Our starting design is a nanobody that lays all three of its CDR loops against a YopX family protein from Paenibacillus. Every structure you will hear about, and every effect on binding, is computed rather than measured.

Here is the target: MSREYKFRAWDGTEMYTPILADGKIYRCGRDFEDGNDAPHDNLMQYTGLKDKMGTGIYEGDILKVPDLYETPENTSMTYHNEIIRFSNCAFRLGNQLLCDYAEYVADECEVIGSKYTHPHLLKEGEGCSI

And here is the starting nanobody: QVQLVESGGGLVQPGGSLRLSCAASGFTISSYVMGWYRQAPGKQRELVARFLYRGKTQYADSVKGRFTISGDNAKNTVYLQMNSLKPEDTAVYYCNAATFRSVLRGDGDEYWGQGTQVTVSS

Structure prediction before any mutation:
């Protein structure tokens, strides 16, 4: 099955869908026509996976991930936040290969932001490990 | 106080069966990722079987079709049924409880039992 190639970009203020041409990033069609590329903007690659709400998961997204499951003795499920990274030639969920958790993210996880738009969702220890 | 106590290890002939038990106290097994790991002399500890979430399970390739993990929430106990045992299954078997943060990053809550020896020998 072919992988879907999609990108998201961050210009320091807003997310946008880039135009990618000739090895360059453009913020819009006018910038492309004018040759005004954005070489310092941050690209984020689509992982090919969706969360439990059907939201596409991109590099740099922050997922709300279950930690302790609800039981009769513990009536509230607990969660932690994980950032989707690309490292060592693969997408990662925490330190694990994201592809090994494809069903899990679709069943149990929810995108709640990205490292650019919601840096405050990264806890102290989690931020240091990114 | 969190505690995991394994039992059911022993000496068995090739082709035999054993059932390991892990009795948990101080927490509810259904809240954690419960699993079995093993370590043979001179080797690194390896995953054997675990509950991942909501009844979904993982097994090492070397034990698929021979080993079965199960749980009894009323007894707060996890089991490993080991069938068709081979000499290469000889190891100390450990029960593990981990939050999913620990599974993903290795830095959440994680608890280990003391281990139970399984020896498969003629």
């Amino acid at each position: 099955m072919s992988r879907e190639y999609k990108f998201r970009a961050w210009d320091g203020t807003e997310m946008y869908t880039p135009i990618l041409a000739d090895g360059k990033i453009y913020r819009c069609g006018r910038d492309f026509e004018d040759g005004n590329d954005a070489p310092h903007d941050n690209l984020m690659q689509y992982t090919g996976l969706k969360d439990k709400m059907g939201t596409g998961i991109y590099e740099g997204d922050i997922l709300k991930v279950p930690d302790l499951y609800e039981t009769p003795e513990n009536t509230s499920m607990t969660y932690h936040n994980e950032i989707i990274r690309f490292s060592n030639c693969a997408f990662r969920l925490g330190n694990q290969l994201l592809c090994d958790y494809a069903e899990y993210v679709a069943d149990e996880c929810e995108v709640i932001g990205s490292k650019y738009t919601h840096p405050h969702l990264l806890k102290e220890g989690e931020g240091c490990s990114i | 106080q969190v505690q995991l106590v394994e039992s059911g290890g022993g000496l068995v002939q090739p082709g035999g069966s054993l059932r390991l038990s892990c009795a948990a106290s101080g927490f509810t097994i259904s809240s954690y990722v419960m699993g079995w790991y093993r370590q043979a002399p001179g080797k690194q500890r390896e995953l054997v079987a675990r509950f991942l979430y909501r009844g979904k399970t993982q097994y090492a390739d070397s034990v698929k079709g021979r080993f079965t993990i199960s749980g009894d929430n009323a007894k707060n106990t996890v089991y490993l049924q080991m069938n068709s045992l081979k000499p290469e299954d000889t190891a100390v078997y450990y029960c593990n409880a981990a939050t999913f943060r620990s599974v993903l990053r290795g830095d959440g809550d994680e608890y280990w039992g003391q281990g139970t020896q399984v020896t498969v020998s003629s």

Numbering runs sequentially along each chain, with no antibody scheme. CDR1 sits on the target loop around L68 and Y69. CDR2 faces an acidic helical patch formed by the target's E103, D107 and E108. CDR3 runs past the target's D67 and on toward its E82 and N95. Each step alters the working design, meaning the best one so far.

We begin with Y53E and F100G together. The binder's Y53 lies against the target's Y69, Y104, D107 and E108, hydrogen bonding to D107, while the binder's F100 bonds to D67 and rests on target Y101 and Y104. The predicted hold becomes far looser, and no reliable pose emerges. Losing both rings and putting an acid beside acids could each hurt, but we cannot divide the blame.

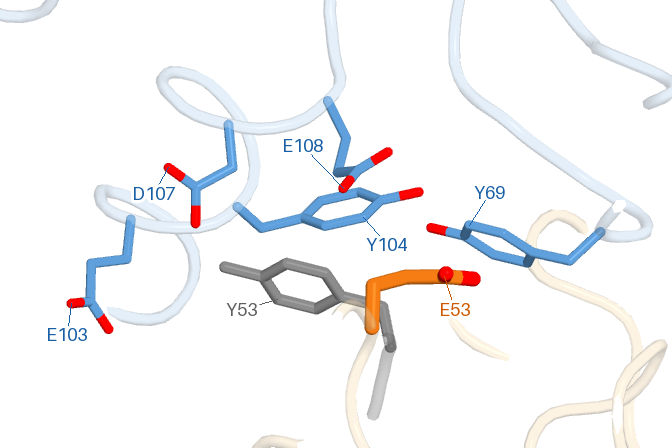
Y53E is overlaid on the earlier pose near target Y69, Y104 and D107, with the old side chain gray, the new one orange and target residues blue. The close-ups each come from a single predicted structure, whose polar contacts are dashed; the text goes by what most predictions agree on, which may be fewer bonds.

Next comes R105L. This CDR3 arginine forms a salt bridge with the target's E82 and touches G94 and E126. With leucine, the complex is expected to be about as stable as before. Leucine still leans on E82 without the charge pairing, so that salt bridge appears dispensable. We keep arginine.

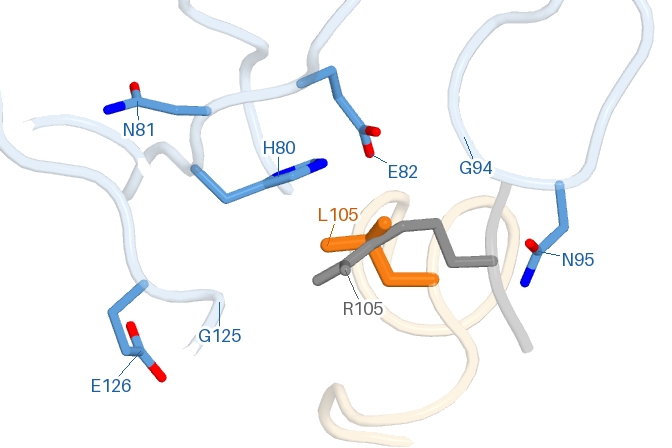
R105L is shown with target E82, G94 and E126.

Now take F100P, replacing the phenylalanine whose backbone bonds to the target's D67. According to the prediction, this variant binds far worse, and it cannot be placed with confidence. Proline has no amide hydrogen to donate and constrains the loop, so it probably disrupts that backbone pairing.

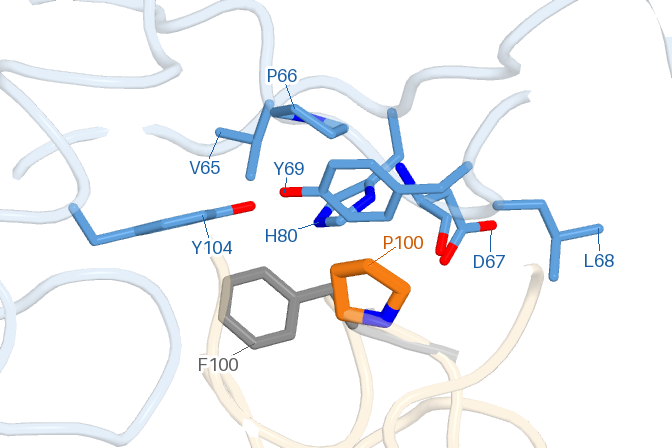
F100P is overlaid on the earlier pose beside target D67, Y69 and Y104.

With R105Y we return to the arginine paired with the target's E82. The modelled interaction is greatly weakened, leaving no trustworthy pose. Since leucine is tolerated, lost charge is an unlikely explanation; perhaps the broad, rigid ring does not fit.

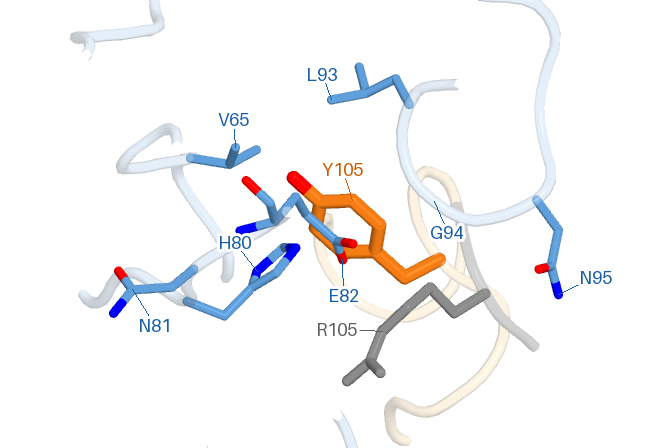
R105Y is overlaid on the earlier pose among target E82, G94 and N95.

The following step is R101I, at a binder arginine that touches the target's H80 and bonds through its backbone to D67. We would class it as reducing predicted affinity. Isoleucine still meets H80, but the D67 bond goes, the pose shifts, and CDR1 loses its bonds to target Y69. A side chain branched near the backbone may sit poorly here.

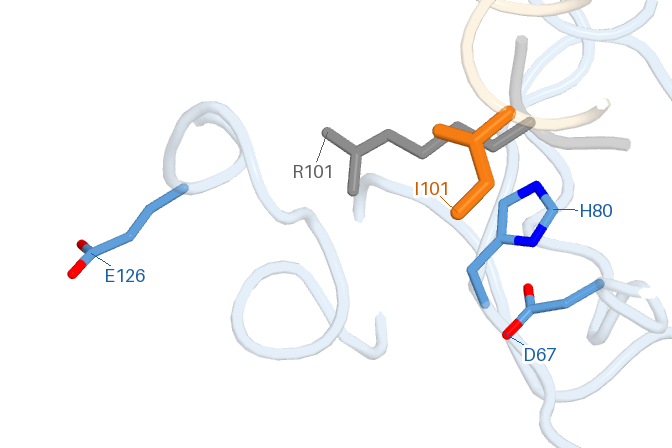
R101I is shown with target D67, H80 and E126.

Over in CDR2, we try R54K. The arginine rests on the target's Y69 and forms a salt bridge with E108. The computed hold is tighter. Lysine pairs with target D107 instead, as the binder's K56 gives up that partner, and the binder's V33 and R50 gain contacts with Y69 and Q96. Plausibly the smaller charged group lets the loops settle better. R54K joins the working design.

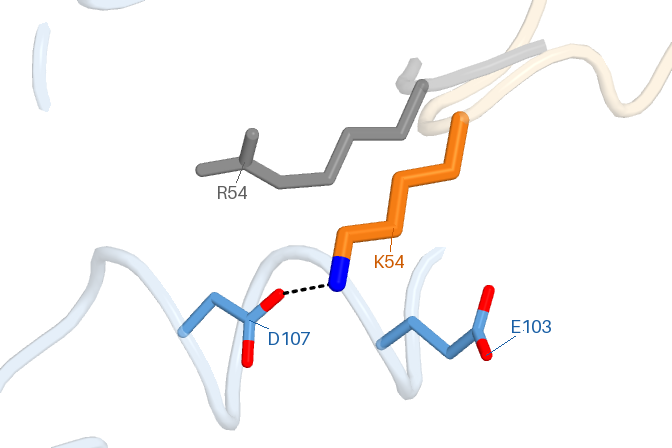
R54K is shown with target E103 and D107, the old binder overlaid on the new pose.

Then comes S31I in CDR1, where serine pairs backbone to backbone with the target's Y69 and hydrogen bonds to T71. With isoleucine, predicted stability is about unchanged. The backbone pairing survives, and packing against target T71 and N74 replaces the other bond, apparently an even trade. Serine stays at this step.

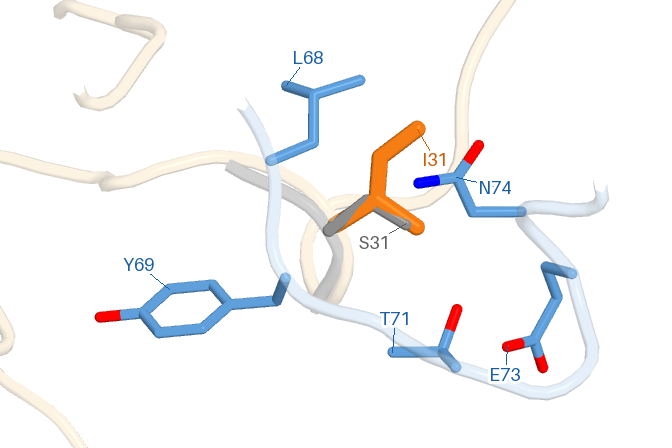
S31I is shown with target Y69, T71 and N74.

Now combine S31L and R101V. The serine bonds to the target's Y69 and T71; the arginine currently touches H80 and bonds to the backbone of G125. The prediction has this variant binding far worse. Leucine only grazes target L68 and loses the Y69 pairing, while valine keeps just H80. Valine's branching recalls R101I, though either substitution could be responsible.

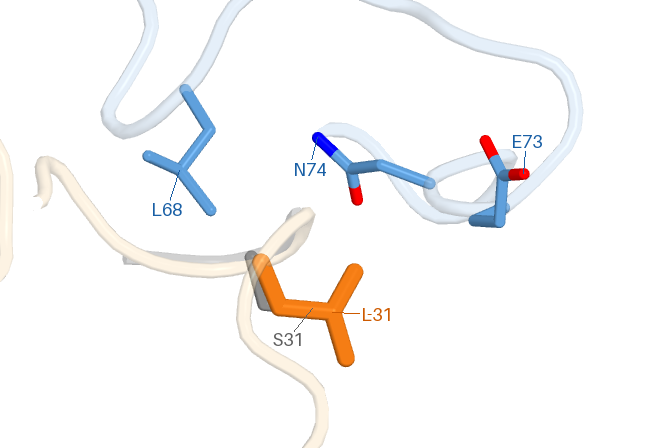
S31L is shown with target L68, E73 and N74, the old binder overlaid on the new pose.

Another pair is L52F and G106K. The binder's L52 sits against the target's D100 and Y101, and its G106 hardly reaches N95. The predicted interaction is weakened. Phenylalanine merely brushes target Y69 and D100, and lysine adds little at N95. The ring may fit less snugly than leucine, but losing glycine's flexibility could matter too.

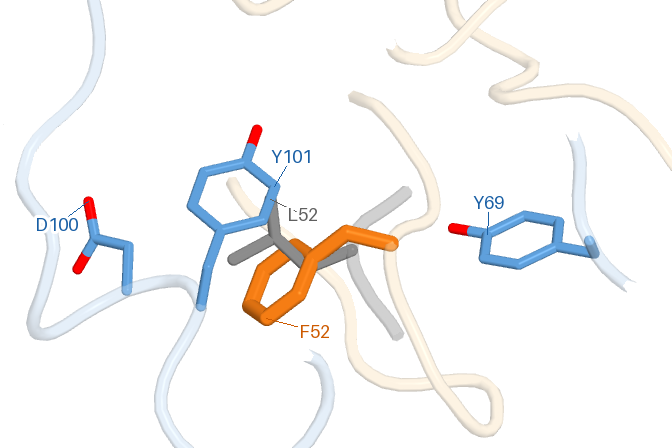
L52F is shown with target Y69, D100 and Y101.

Consider F100N. In the working design, phenylalanine pairs with the backbone of the target's D67 and lies against its Y69, Y101 and Y104. This substitution comes out as enhancing predicted affinity. Asparagine preserves the pairing and adds hydrogen bonds to the target's P66 backbone and Y104. The site evidently needs no ring, and a smaller side chain may fit more easily. We carry N100 forward.

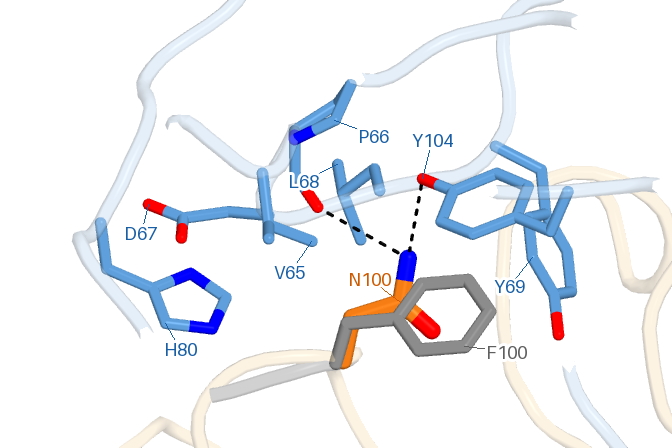
F100N is shown with target P66, D67 and Y104.

We next make S31I and N100L together. Serine bonds to the target's Y69 and T71, and asparagine to its P66, D67 and Y104. The modelled hold tightens. Isoleucine nestles against target L68 and P72, and leucine against target Y69, Y101 and Y104, both retaining their backbone pairings. The binder's S30 gains a bond to E70, and its R101 a backbone pairing with D67. Better nonpolar packing is a reasonable explanation. S31I alone was neutral in an earlier background, but N100L is never tested alone, so the credit stays with the pair. Both enter the working design.

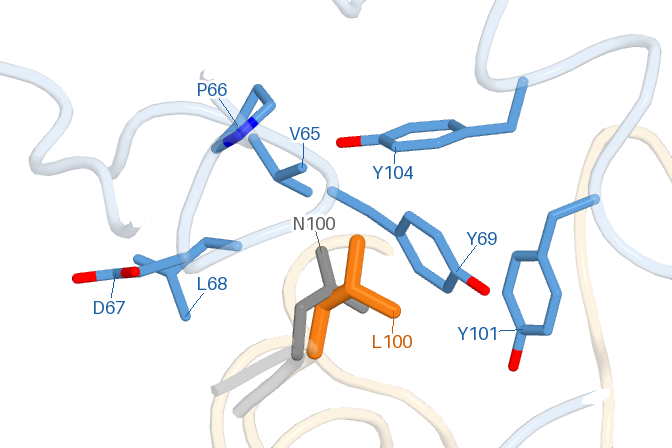
N100L is shown with target D67, Y69, Y101 and Y104.

Y53F removes just a hydroxyl, from a tyrosine that now touches the target's Y69, E103 and Y104 and hydrogen bonds to D107. Without it, we expect a less stable complex. The ring still meets target Y69 and Y104 and picks up D67, but loses E103 and D107. The hydroxyl probably anchors it to the acidic helix.

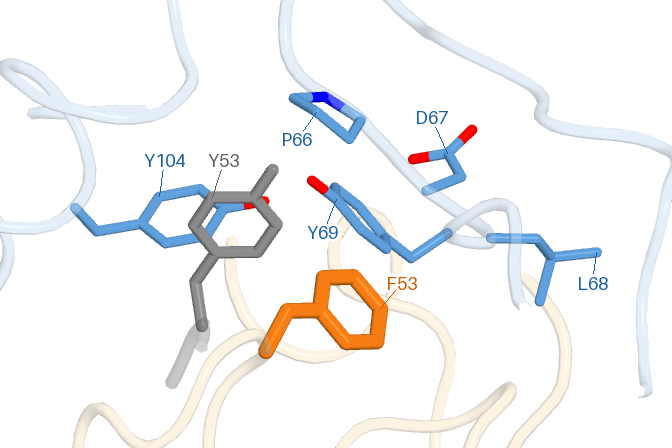
Y53F is shown with target D67, Y69 and Y104, the old binder overlaid on the new pose.

Turn to L104F. The binder's leucine sits among the target's E82, L93, Q96 and Y101, its backbone bonded to N95. This variant is predicted to bind worse. Phenylalanine keeps all those partners and adds V65, so local contacts do not explain the result. Elsewhere, the binder's S30 loses E70 and its R101 loses the D67 backbone pairing, suggesting that the extra bulk nudges the binder out of position.

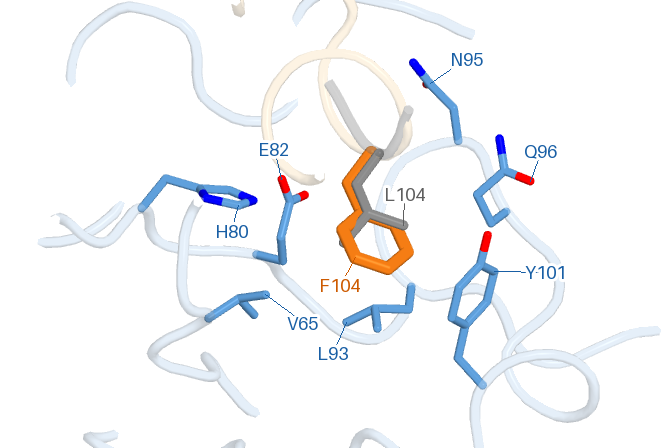
L104F is shown with target V65, E82, L93 and Q96.

With Y53I we revisit the tyrosine that rests on target Y69 and Y104 and bonds to D107. The computed interaction is greatly weakened. Isoleucine reaches only D67 and Y69, and the binder's I31 loses its backbone pairing with Y69. Given the milder loss with phenylalanine, both ring and hydroxyl seem to contribute.

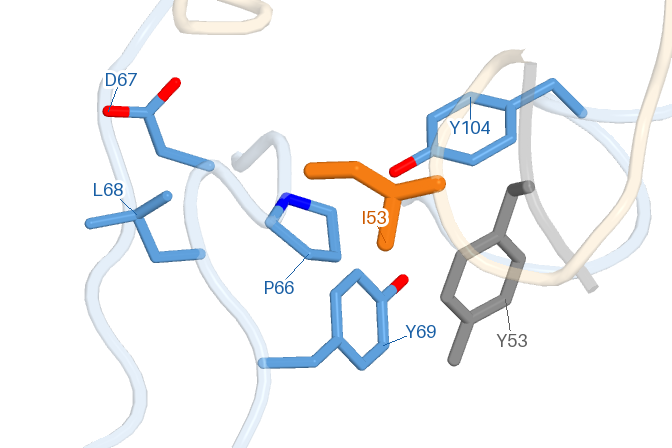
Y53I is shown with target D67, Y69 and Y104, the old binder overlaid on the new pose.

Now L100Y replaces the leucine tucked against the target's Y69, Y101 and Y104. It falls in the class that sharply reduces predicted affinity. Tyrosine keeps those contacts and the D67 pairing, and even hydrogen bonds to Y69. In CDR1, however, S30 loses target E70, and I31 loses L68 and P72. A large ring may crowd this site at CDR1's expense, consistent with asparagine outperforming phenylalanine.

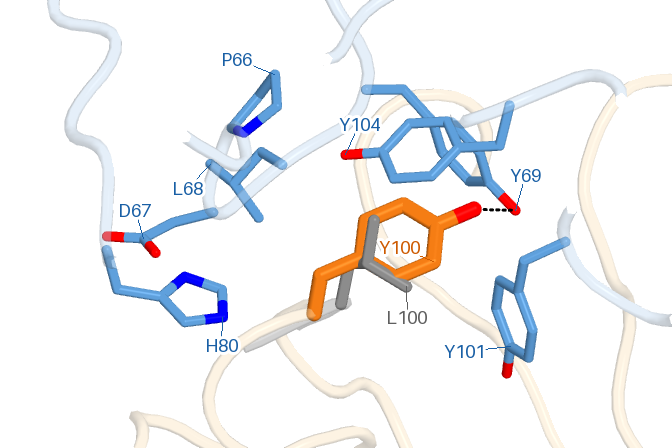
L100Y is shown with target D67, Y69, Y101 and Y104.

The best design overall therefore carries S31I, R54K and F100L, the last reached by way of asparagine. It is predicted to bind far better than the start, with a confidently modelled interface.

Its sequence is: QVQLVESGGGLVQPGGSLRLSCAASGFTISIYVMGWYRQAPGKQRELVARFLYKGKTQYADSVKGRFTISGDNAKNTVYLQMNSLKPEDTAVYYCNAATLRSVLRGDGDEYWGQGTQVTVSS

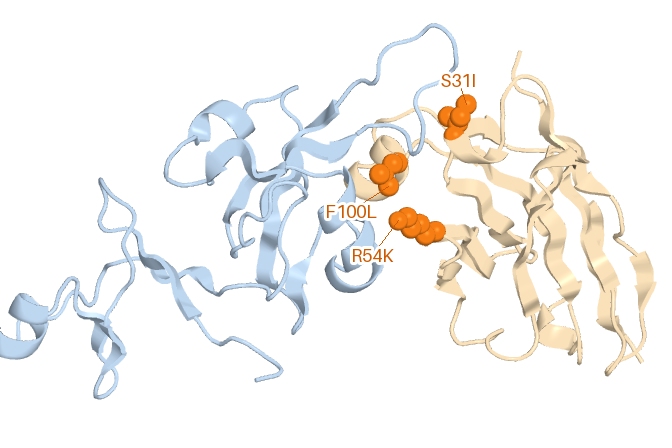
The whole final complex shows the target in pale blue, the binder in pale orange and side chains that differ from the start as orange spheres.

So what does this target want? The predictions favor backbone pairing with its D67, Y69 and N95, through binder positions 100 and 101, 31, and 104 respectively. They favor a medium-sized side chain at binder position 100, with leucine there and isoleucine at 31 the best combination tried. Facing the acidic helix, they favor tyrosine at binder position 53, ring and hydroxyl alike, and lysine at 54. Elsewhere on the binder, arginine at 101 and leucine at 104 are worth keeping, while 105 accepts arginine or leucine.

The predictions argue against proline at binder position 100, isoleucine at 53 or 101, and aromatic rings at 100, 104 or 105. Where a larger side chain adds a contact, check what the other loops give up to accommodate it.